The target is a TF-B3 domain-containing protein from the mimosoid clade.

Target sequence: MDPHDPWGVLSLSLTLYDDLWRVKKVLTEDDTSIKNGLVLRKKVVAEMLLPVLGENDERDAQTADGAELWFWDIDTQSLHQLFLKKEASSGPYKITRRWNQEFNKRRKLQANDEIGLQWDRDNVHFNFSVIKRAD

Starting minibinder sequence: SDEELIEIYALFLAGQEDEAVERAVAFMERRMNRSREEDGDPDAPPFDPNRPKSRYYAVKHGYRKGKVLAEQLIAALQ

In silico complex, binder last:
């Protein structure tokens, strides 16, 4: 407990911030390549994304179209349509089909930027932020 | 445009929900198709204005942004 916060509000806020990021990722060159999208490991998707998505979304992610999902960019206050897609049976998932234009180019993302995703239960979308820019 | 988003919000306040919804969906469609046409995501699908999930978020965006912009405008006049 933080002794300087008798209501626990600051401590709870700091804990929720650190714990609310379901995904934190230091971007690679592949993530910022025009050809790829945001690459996510199967274990990360299974543990951090699928539990807050519906059964239809899990199924749709394995189709050619991918599963529609929406990101709220906290930093720019804008809502963006993206798609979660499993590329191959043994491969990773990707957030794709608008990632390059709507995030990579728009936010000028680069390798070694760190991004975060949190689930917004009230608004039923993910929140996105660039937590740290590369040096 | 900001004016269009404010108009969408105003339609919701006036009880003209059906028109507000269609204007919000059309706004998002134009934005998403413009983004698709730029050379960045060649496999991005066109926005489907009849897909319920897409419509939900388009309406949410139009209402939310329109309200913020309208409130900012009103505050600037006081």
């Amino acid at each position: 407990m933080d002794p300087h916060d008798p209501w626990g509000v600051l401590s709870l806020s700091l804990t929720l911030y650190d714990d609310l990021w379901r995904v934190k990722k230091v971007l690679t060159e592949d993530d910022t390549s025009i050809k790829n999208g945001l690459v996510l490991r199967k274990k990360v998707v299974a543990e951090m994304l699928l539990p807050v998505l519906g059964e239809n979304d899990e199924r749709d992610a394995q189709t050619a179209d991918g599963a529609e999902l929406w990101f709220w960019d906290i930093d720019t206050q804008s809502l963006h349509q993206l798609f979660l897609k499993k590329e191959a049976s043994s491969g990773p998932y990707k957030i794709t089909r608008r990632w390059n234009q709507e995030f990579n180019k728009r936010r000028k993302l680069q390798a070694n930027d760190e991004i975060g995703l949190q689930w917004d239960r009230d608004n039923v979308h993910f929140n996105f932020s660039v937590i740290k820019r590369a040096d | 445009s900001d004016e269009e988003l404010i108009e969408i919000y105003a339609l919701f306040l006036a009880g003209q929900e059906d028109e507000a919804v269609e204007r919000a969906v059309a706004f998002m469609e134009r934005r998403m198709n413009r983004s698709r046409e730029e050379d960045g995501d060649p496999d991005a699908p066109p926005f489907d204005p009849n897909r319920p999930k897409s419509r939900y978020y388009a309406v949410k965006h139009g209402y939310r942004k329109g309200k913020v912009l309208a409130e900012q405008l009103i505050a600037a006049l006081q």

All structures and binding effects here are computed, not measured, and may be mistaken.

## Candidate 1: position 54

S54->Q ranks better than the starting design. In binder helix 3, serine hydrogen-bonds to target E68, whereas the longer glutamine only grazes target E68, W70 and Q81. Elsewhere, binder Y56 gains a hydrogen bond to the backbone of target N123, and binder R51 stops packing against E68. The benefit may therefore come from how the helix settles. This candidate becomes the current lead.

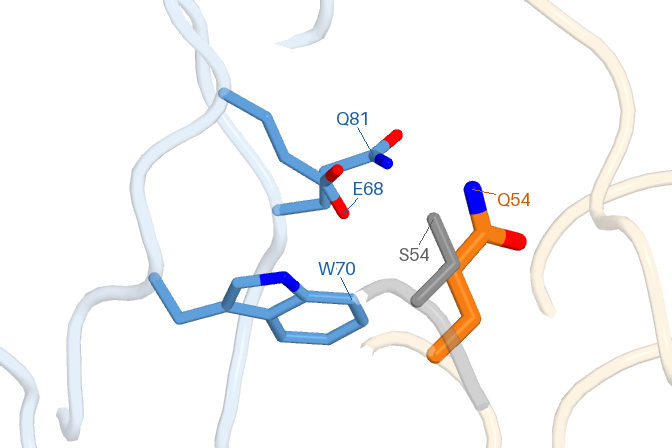
S54->Q with target E68, W70 and Q81, showing the old side chain in gray, the new one in orange and target residues in blue. Here and below, any dashes link polar atoms that lie close in one sampled model; the description keeps to bonds found in a majority of the models.

## Candidate 2: position 60

K60->R leaves computed binding about level and is not kept. In helix 3, arginine preserves lysine's hydrogen bond to target N123 but not its packing against L79 and N123. A different positive group seems to add little.

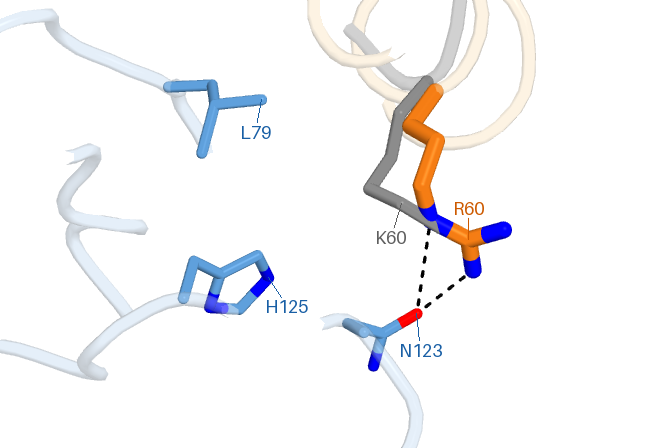
K60->R beside target L79, N123 and H125.

## Candidate 3: position 39

D39->V ranks far worse than the current lead. The aspartate, in the binder loop between helices 2 and 3, rests against target Q101. With valine, the binder adopts a different pose and this residue meets target R106 instead. Because the whole arrangement changes, no single contact accounts for the loss.

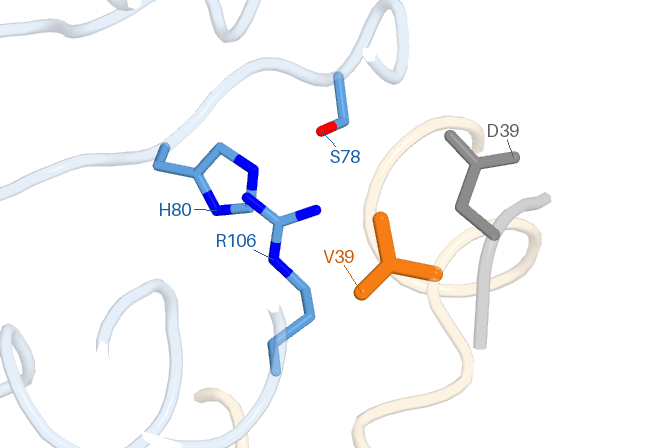
D39->V with target S78, H80 and R106, the old binder overlaid on the new pose.

## Candidate 4: position 64

R64->Y is expected to reduce affinity. From helix 3, arginine lies against target W72 and hydrogen-bonds to H125. Tyrosine gives up both for contact with target D5, while binder Y63 picks up target P6. These contacts near the target's N-terminus apparently do not repay what is lost.

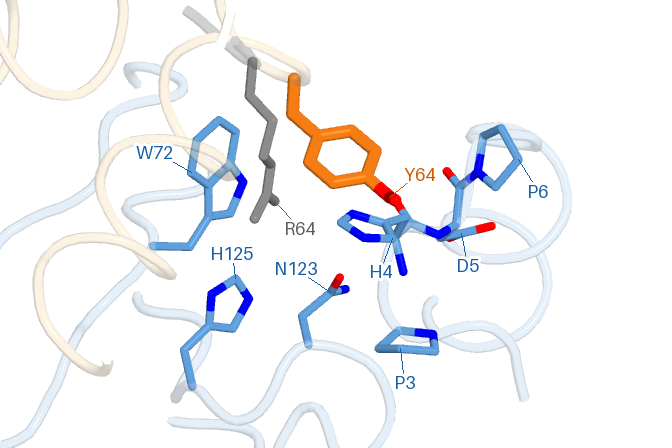
R64->Y with target P3 through P6, W72, N123 and H125.

## Candidate 5: position 31

With R31->T, computed binding goes down. This helix 2 arginine hydrogen-bonds to the backbone of target L79 and forms a salt bridge with target E102. Threonine makes no lasting contact, probably because it has neither the reach nor the charge.

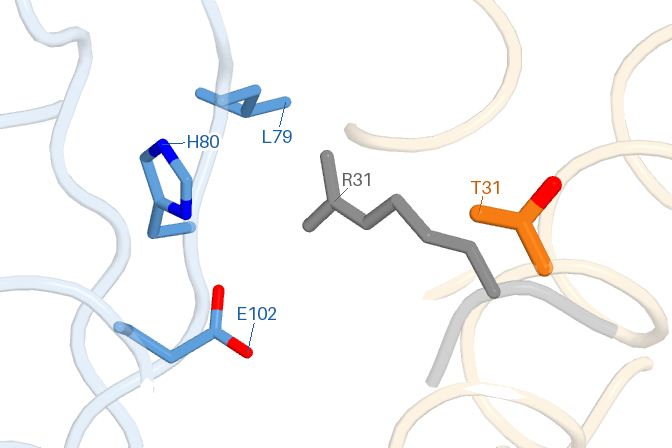
R31->T beside target L79, H80 and E102.

## Candidate 6: position 57

Y57->I ranks far worse. The helix 3 tyrosine nestles among target W70, L79, V124 and H125 and hydrogen-bonds to the V124 backbone. With isoleucine, the binder cannot be placed reliably. Hydrophobicity alone seems insufficient where tyrosine offers both a flat ring and a hydroxyl.

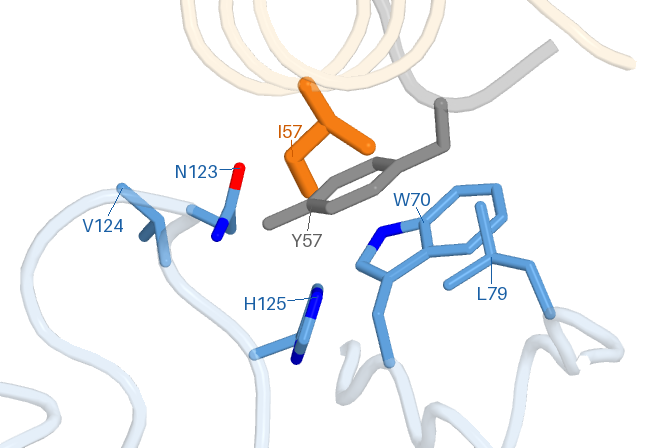
Y57->I with target W70, L79, V124 and H125.

## Candidate 7: position 57

Y57->R is expected to reduce affinity greatly. Tyrosine's packing and backbone hydrogen bond again give way to an uncertain binding mode. Arginine is long and can donate hydrogen bonds, but its flexibility and charge probably suit this largely nonpolar patch poorly.

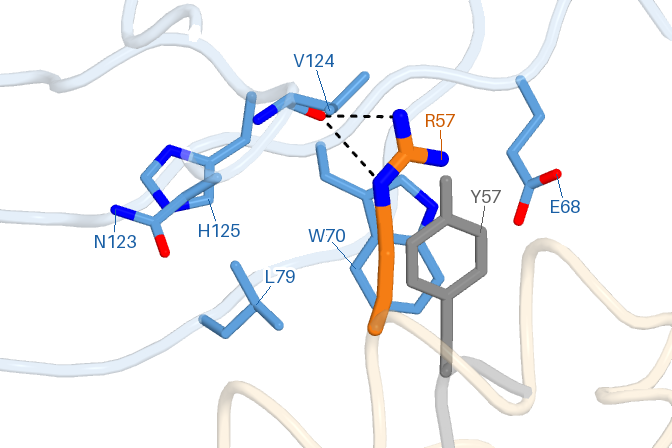
Y57->R with target E68, W70, L79, V124 and H125.

## Candidate 8: position 60

Computed binding goes up with K60->M. Methionine loses lysine's hydrogen bond to target N123, keeps the packing on L79 and N123, and extends it to H125. Binder R64 now hydrogen-bonds to N123 as well. Since arginine at 60 brings no gain, the site seems to reward flexible nonpolar packing over charge. K60->M joins S54->Q in the current lead.

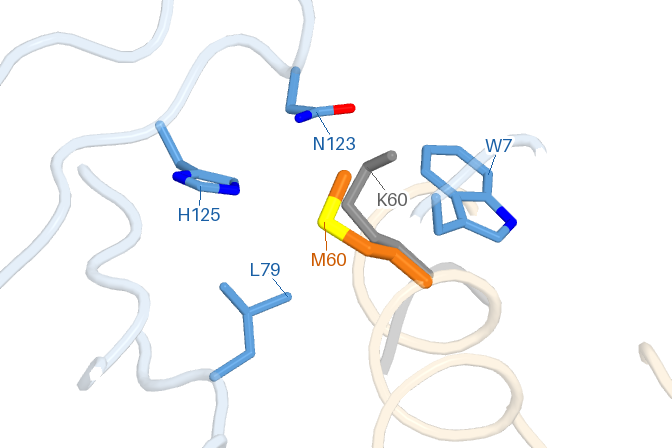
K60->M beside target W7, L79, N123 and H125.

## Candidate 9: position 36

R36->E is expected to enhance affinity. The loop arginine only brushes target R98, and glutamate has no persistent partner, but the contacts around it shift. Binder M32 gains a backbone hydrogen bond to R98, and binder D41 settles against target R98 and Q101. Binder S35 lets go of target E102, and binder E38 loses its hydrogen bond to Q101.

Reversing a positive charge near R98 may relieve repulsion and let the loop reseat. The substitution is carried forward into the current lead.

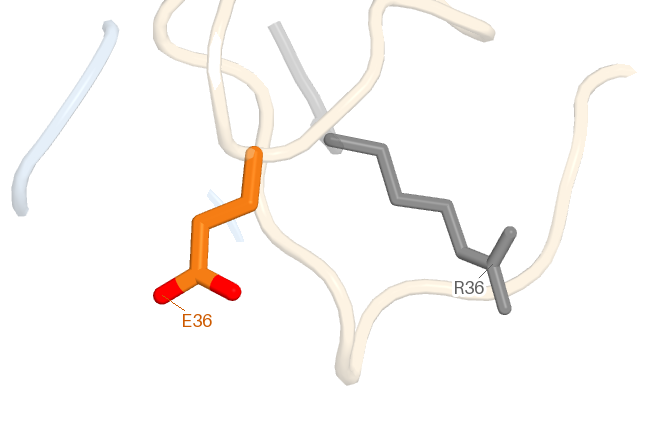
R36->E, with the old binder overlaid on the new pose and no target residue near enough to draw.

## Candidate 10: position 64

R64->V sends computed binding sharply down. Valine still touches target W72 but cannot make arginine's hydrogen bonds to N123 and H125. Binder H61 and V68 also lose their packing on target S78 and Q77, respectively, although binder P45 gains contact with target R97. The short, branched side chain may loosen this stretch of helix 3 from the target.

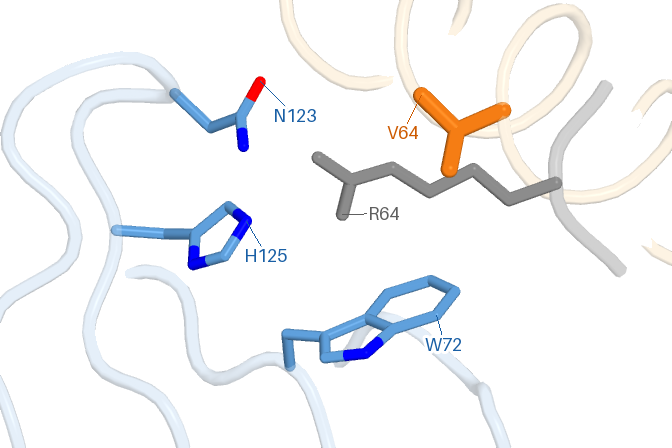
R64->V beside target W72, N123 and H125.

## Candidate 11: position 45

P45->A ranks worse. Alanine retains this loop position's packing on target F83 and its backbone hydrogen bond to R98, so the direct contacts do not explain the drop.

Nearby, binder D41 loses its packing on target R98 and Q101, and binder D39 trades its salt bridge with target K105 for a backbone hydrogen bond. Binder M28 and R31 gain contacts with target W70 and H80, respectively. Proline's ring restricts the backbone, which may help hold the loop in shape.

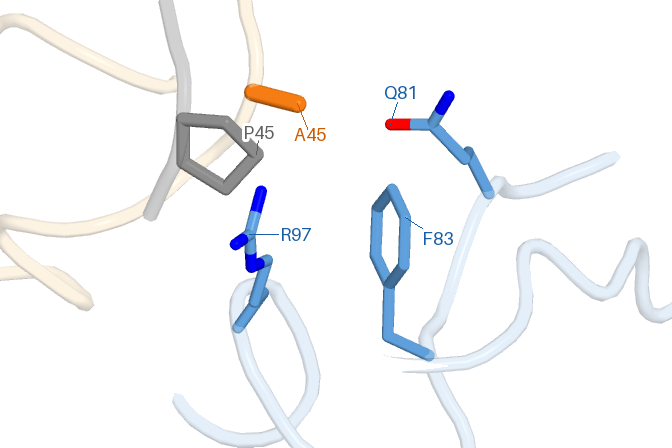
P45->A with target Q81, F83 and R97.

## Candidate 12: position 34

R34->K is expected to reduce affinity. The loop arginine only skims target E102, and lysine, despite sharing its charge, finds no stable contact. Binder M32 loses its backbone hydrogen bond to target R98, and binder D41 its packing on R98 and Q101. A new salt bridge from binder E36 to R98 and packing of binder A44 on target R97 apparently fail to compensate. The effect again looks indirect, acting through the loop.

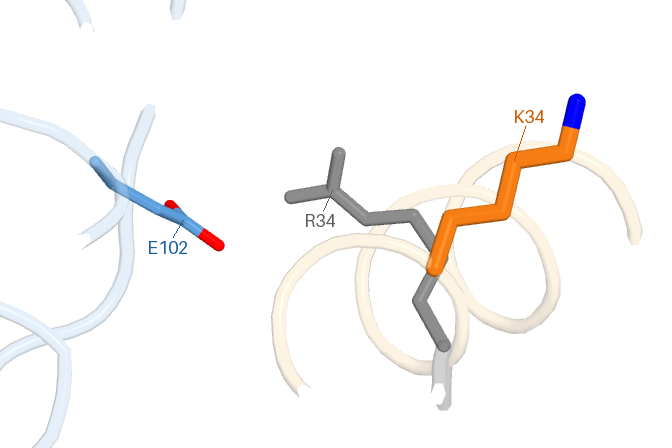
R34->K near target E102.

## Candidate 13: position 64

With R64->M, the design ranks worse. Methionine keeps the contact with target W72 but forfeits the hydrogen bonds to N123 and H125. Its longer, unbranched chain may be why it costs less than valine.

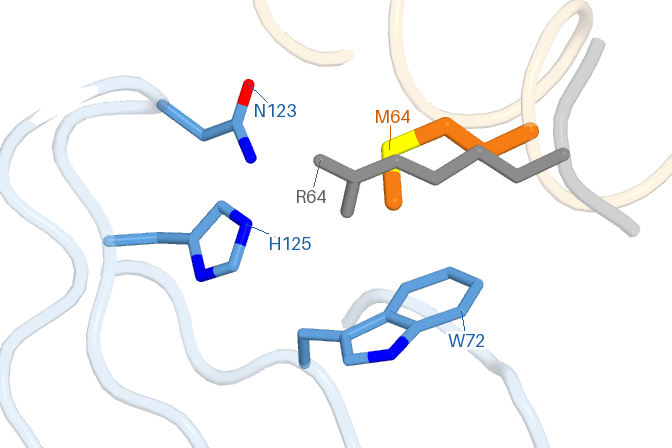
R64->M with target W72, N123 and H125.

## Candidate 14: position 64

Computed binding goes down with R64->Q. Glutamine also lies against target W72 and, though polar, makes neither hydrogen bond. The site probably needs arginine's length and broad guanidinium tip to reach target N123 and H125.

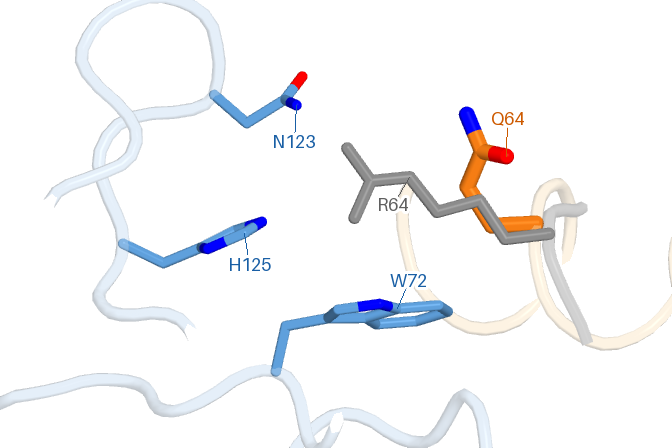
R64->Q alongside target W72, N123 and H125.

## Candidate 15: position 57

Y57->D ranks far worse. In the current lead, tyrosine covers target W70, L79 and V124 and bonds to the V124 backbone, while the aspartate variant has no dependable placement. Nonpolar, positive and negative replacements all fare badly, suggesting that this tyrosine anchors the interface, although none separates the role of its ring from that of its hydroxyl.

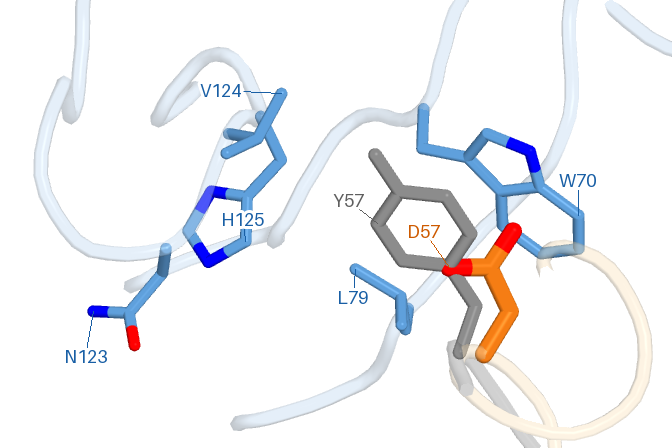
Y57->D overlaid on the earlier design's pose, with target W70, L79, V124 and H125.

## Candidate 16: position 53

K53->R ranks about the same and is not adopted. In helix 3, arginine keeps lysine's packing on target E68 and adds a salt bridge to it and a hydrogen bond to its backbone. The cost of taking these polar groups out of water may offset the extra bonds.

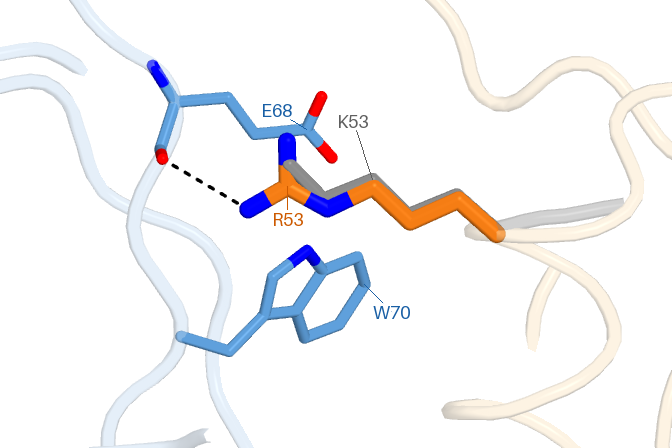
K53->R beside target E68 and W70.

## Candidate 17: position 39

D39->G leaves predicted affinity essentially unchanged, and the current lead stands. The salt bridge to target K105 disappears, and glycine makes only glancing contact with target Q101. The charge thus seems dispensable. Valine's heavy penalty, seen on an earlier lead, may instead reflect its branched, nonpolar side chain disturbing the loop.

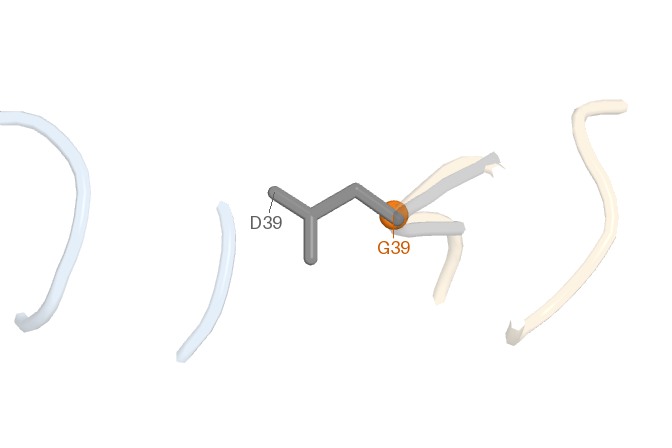
D39->G, with the old binder overlaid on the new pose and no target residue close enough to show.

## The final design and what the target favors

The best design carries R36->E/S54->Q/K60->M. It ranks far better than the start, and its interface is predicted with confidence.

Final sequence: SDEELIEIYALFLAGQEDEAVERAVAFMERRMNRSEEEDGDPDAPPFDPNRPKQRYYAVMHGYRKGKVLAEQLIAALQ

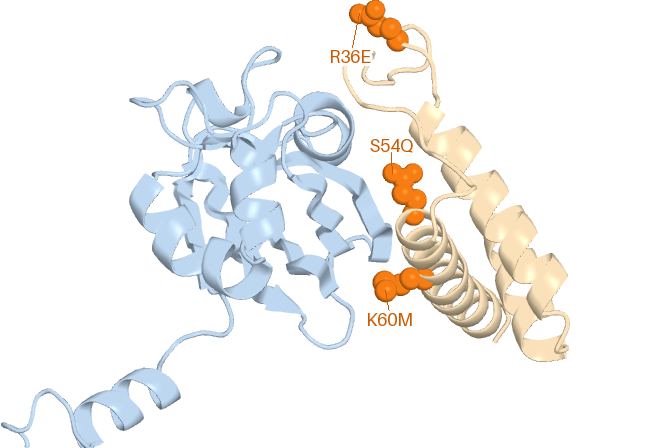
The whole final complex, with the target in pale blue, the binder in pale orange and side chains that differ from the start as orange spheres.

The predictions favor a binder whose helix 3 covers the target's strand residues W70, W72, L79, V124 and H125. On that helix they prefer tyrosine at 57 for packing and a bond to the target backbone, methionine at 60 for nonpolar contact, and arginine at 64 to span target W72, N123 and H125. Glutamine is preferred to serine at 54 despite its light contact. On helix 2, they favor a long, positive arginine at 31, facing target E102 and the L79 backbone.

In the binder loop, they favor R34, E36 and P45, seemingly because these help seat binder D41 against target R98 and Q101. Binder position 53 accepts lysine or arginine, and 39 accepts aspartate or glycine, so a salt bridge alone does not assure a predicted gain. They argue most strongly against replacing binder Y57 with a nonaromatic residue or placing valine at 39 or 64, and they also disfavor giving up arginine's reach at 31 or 64.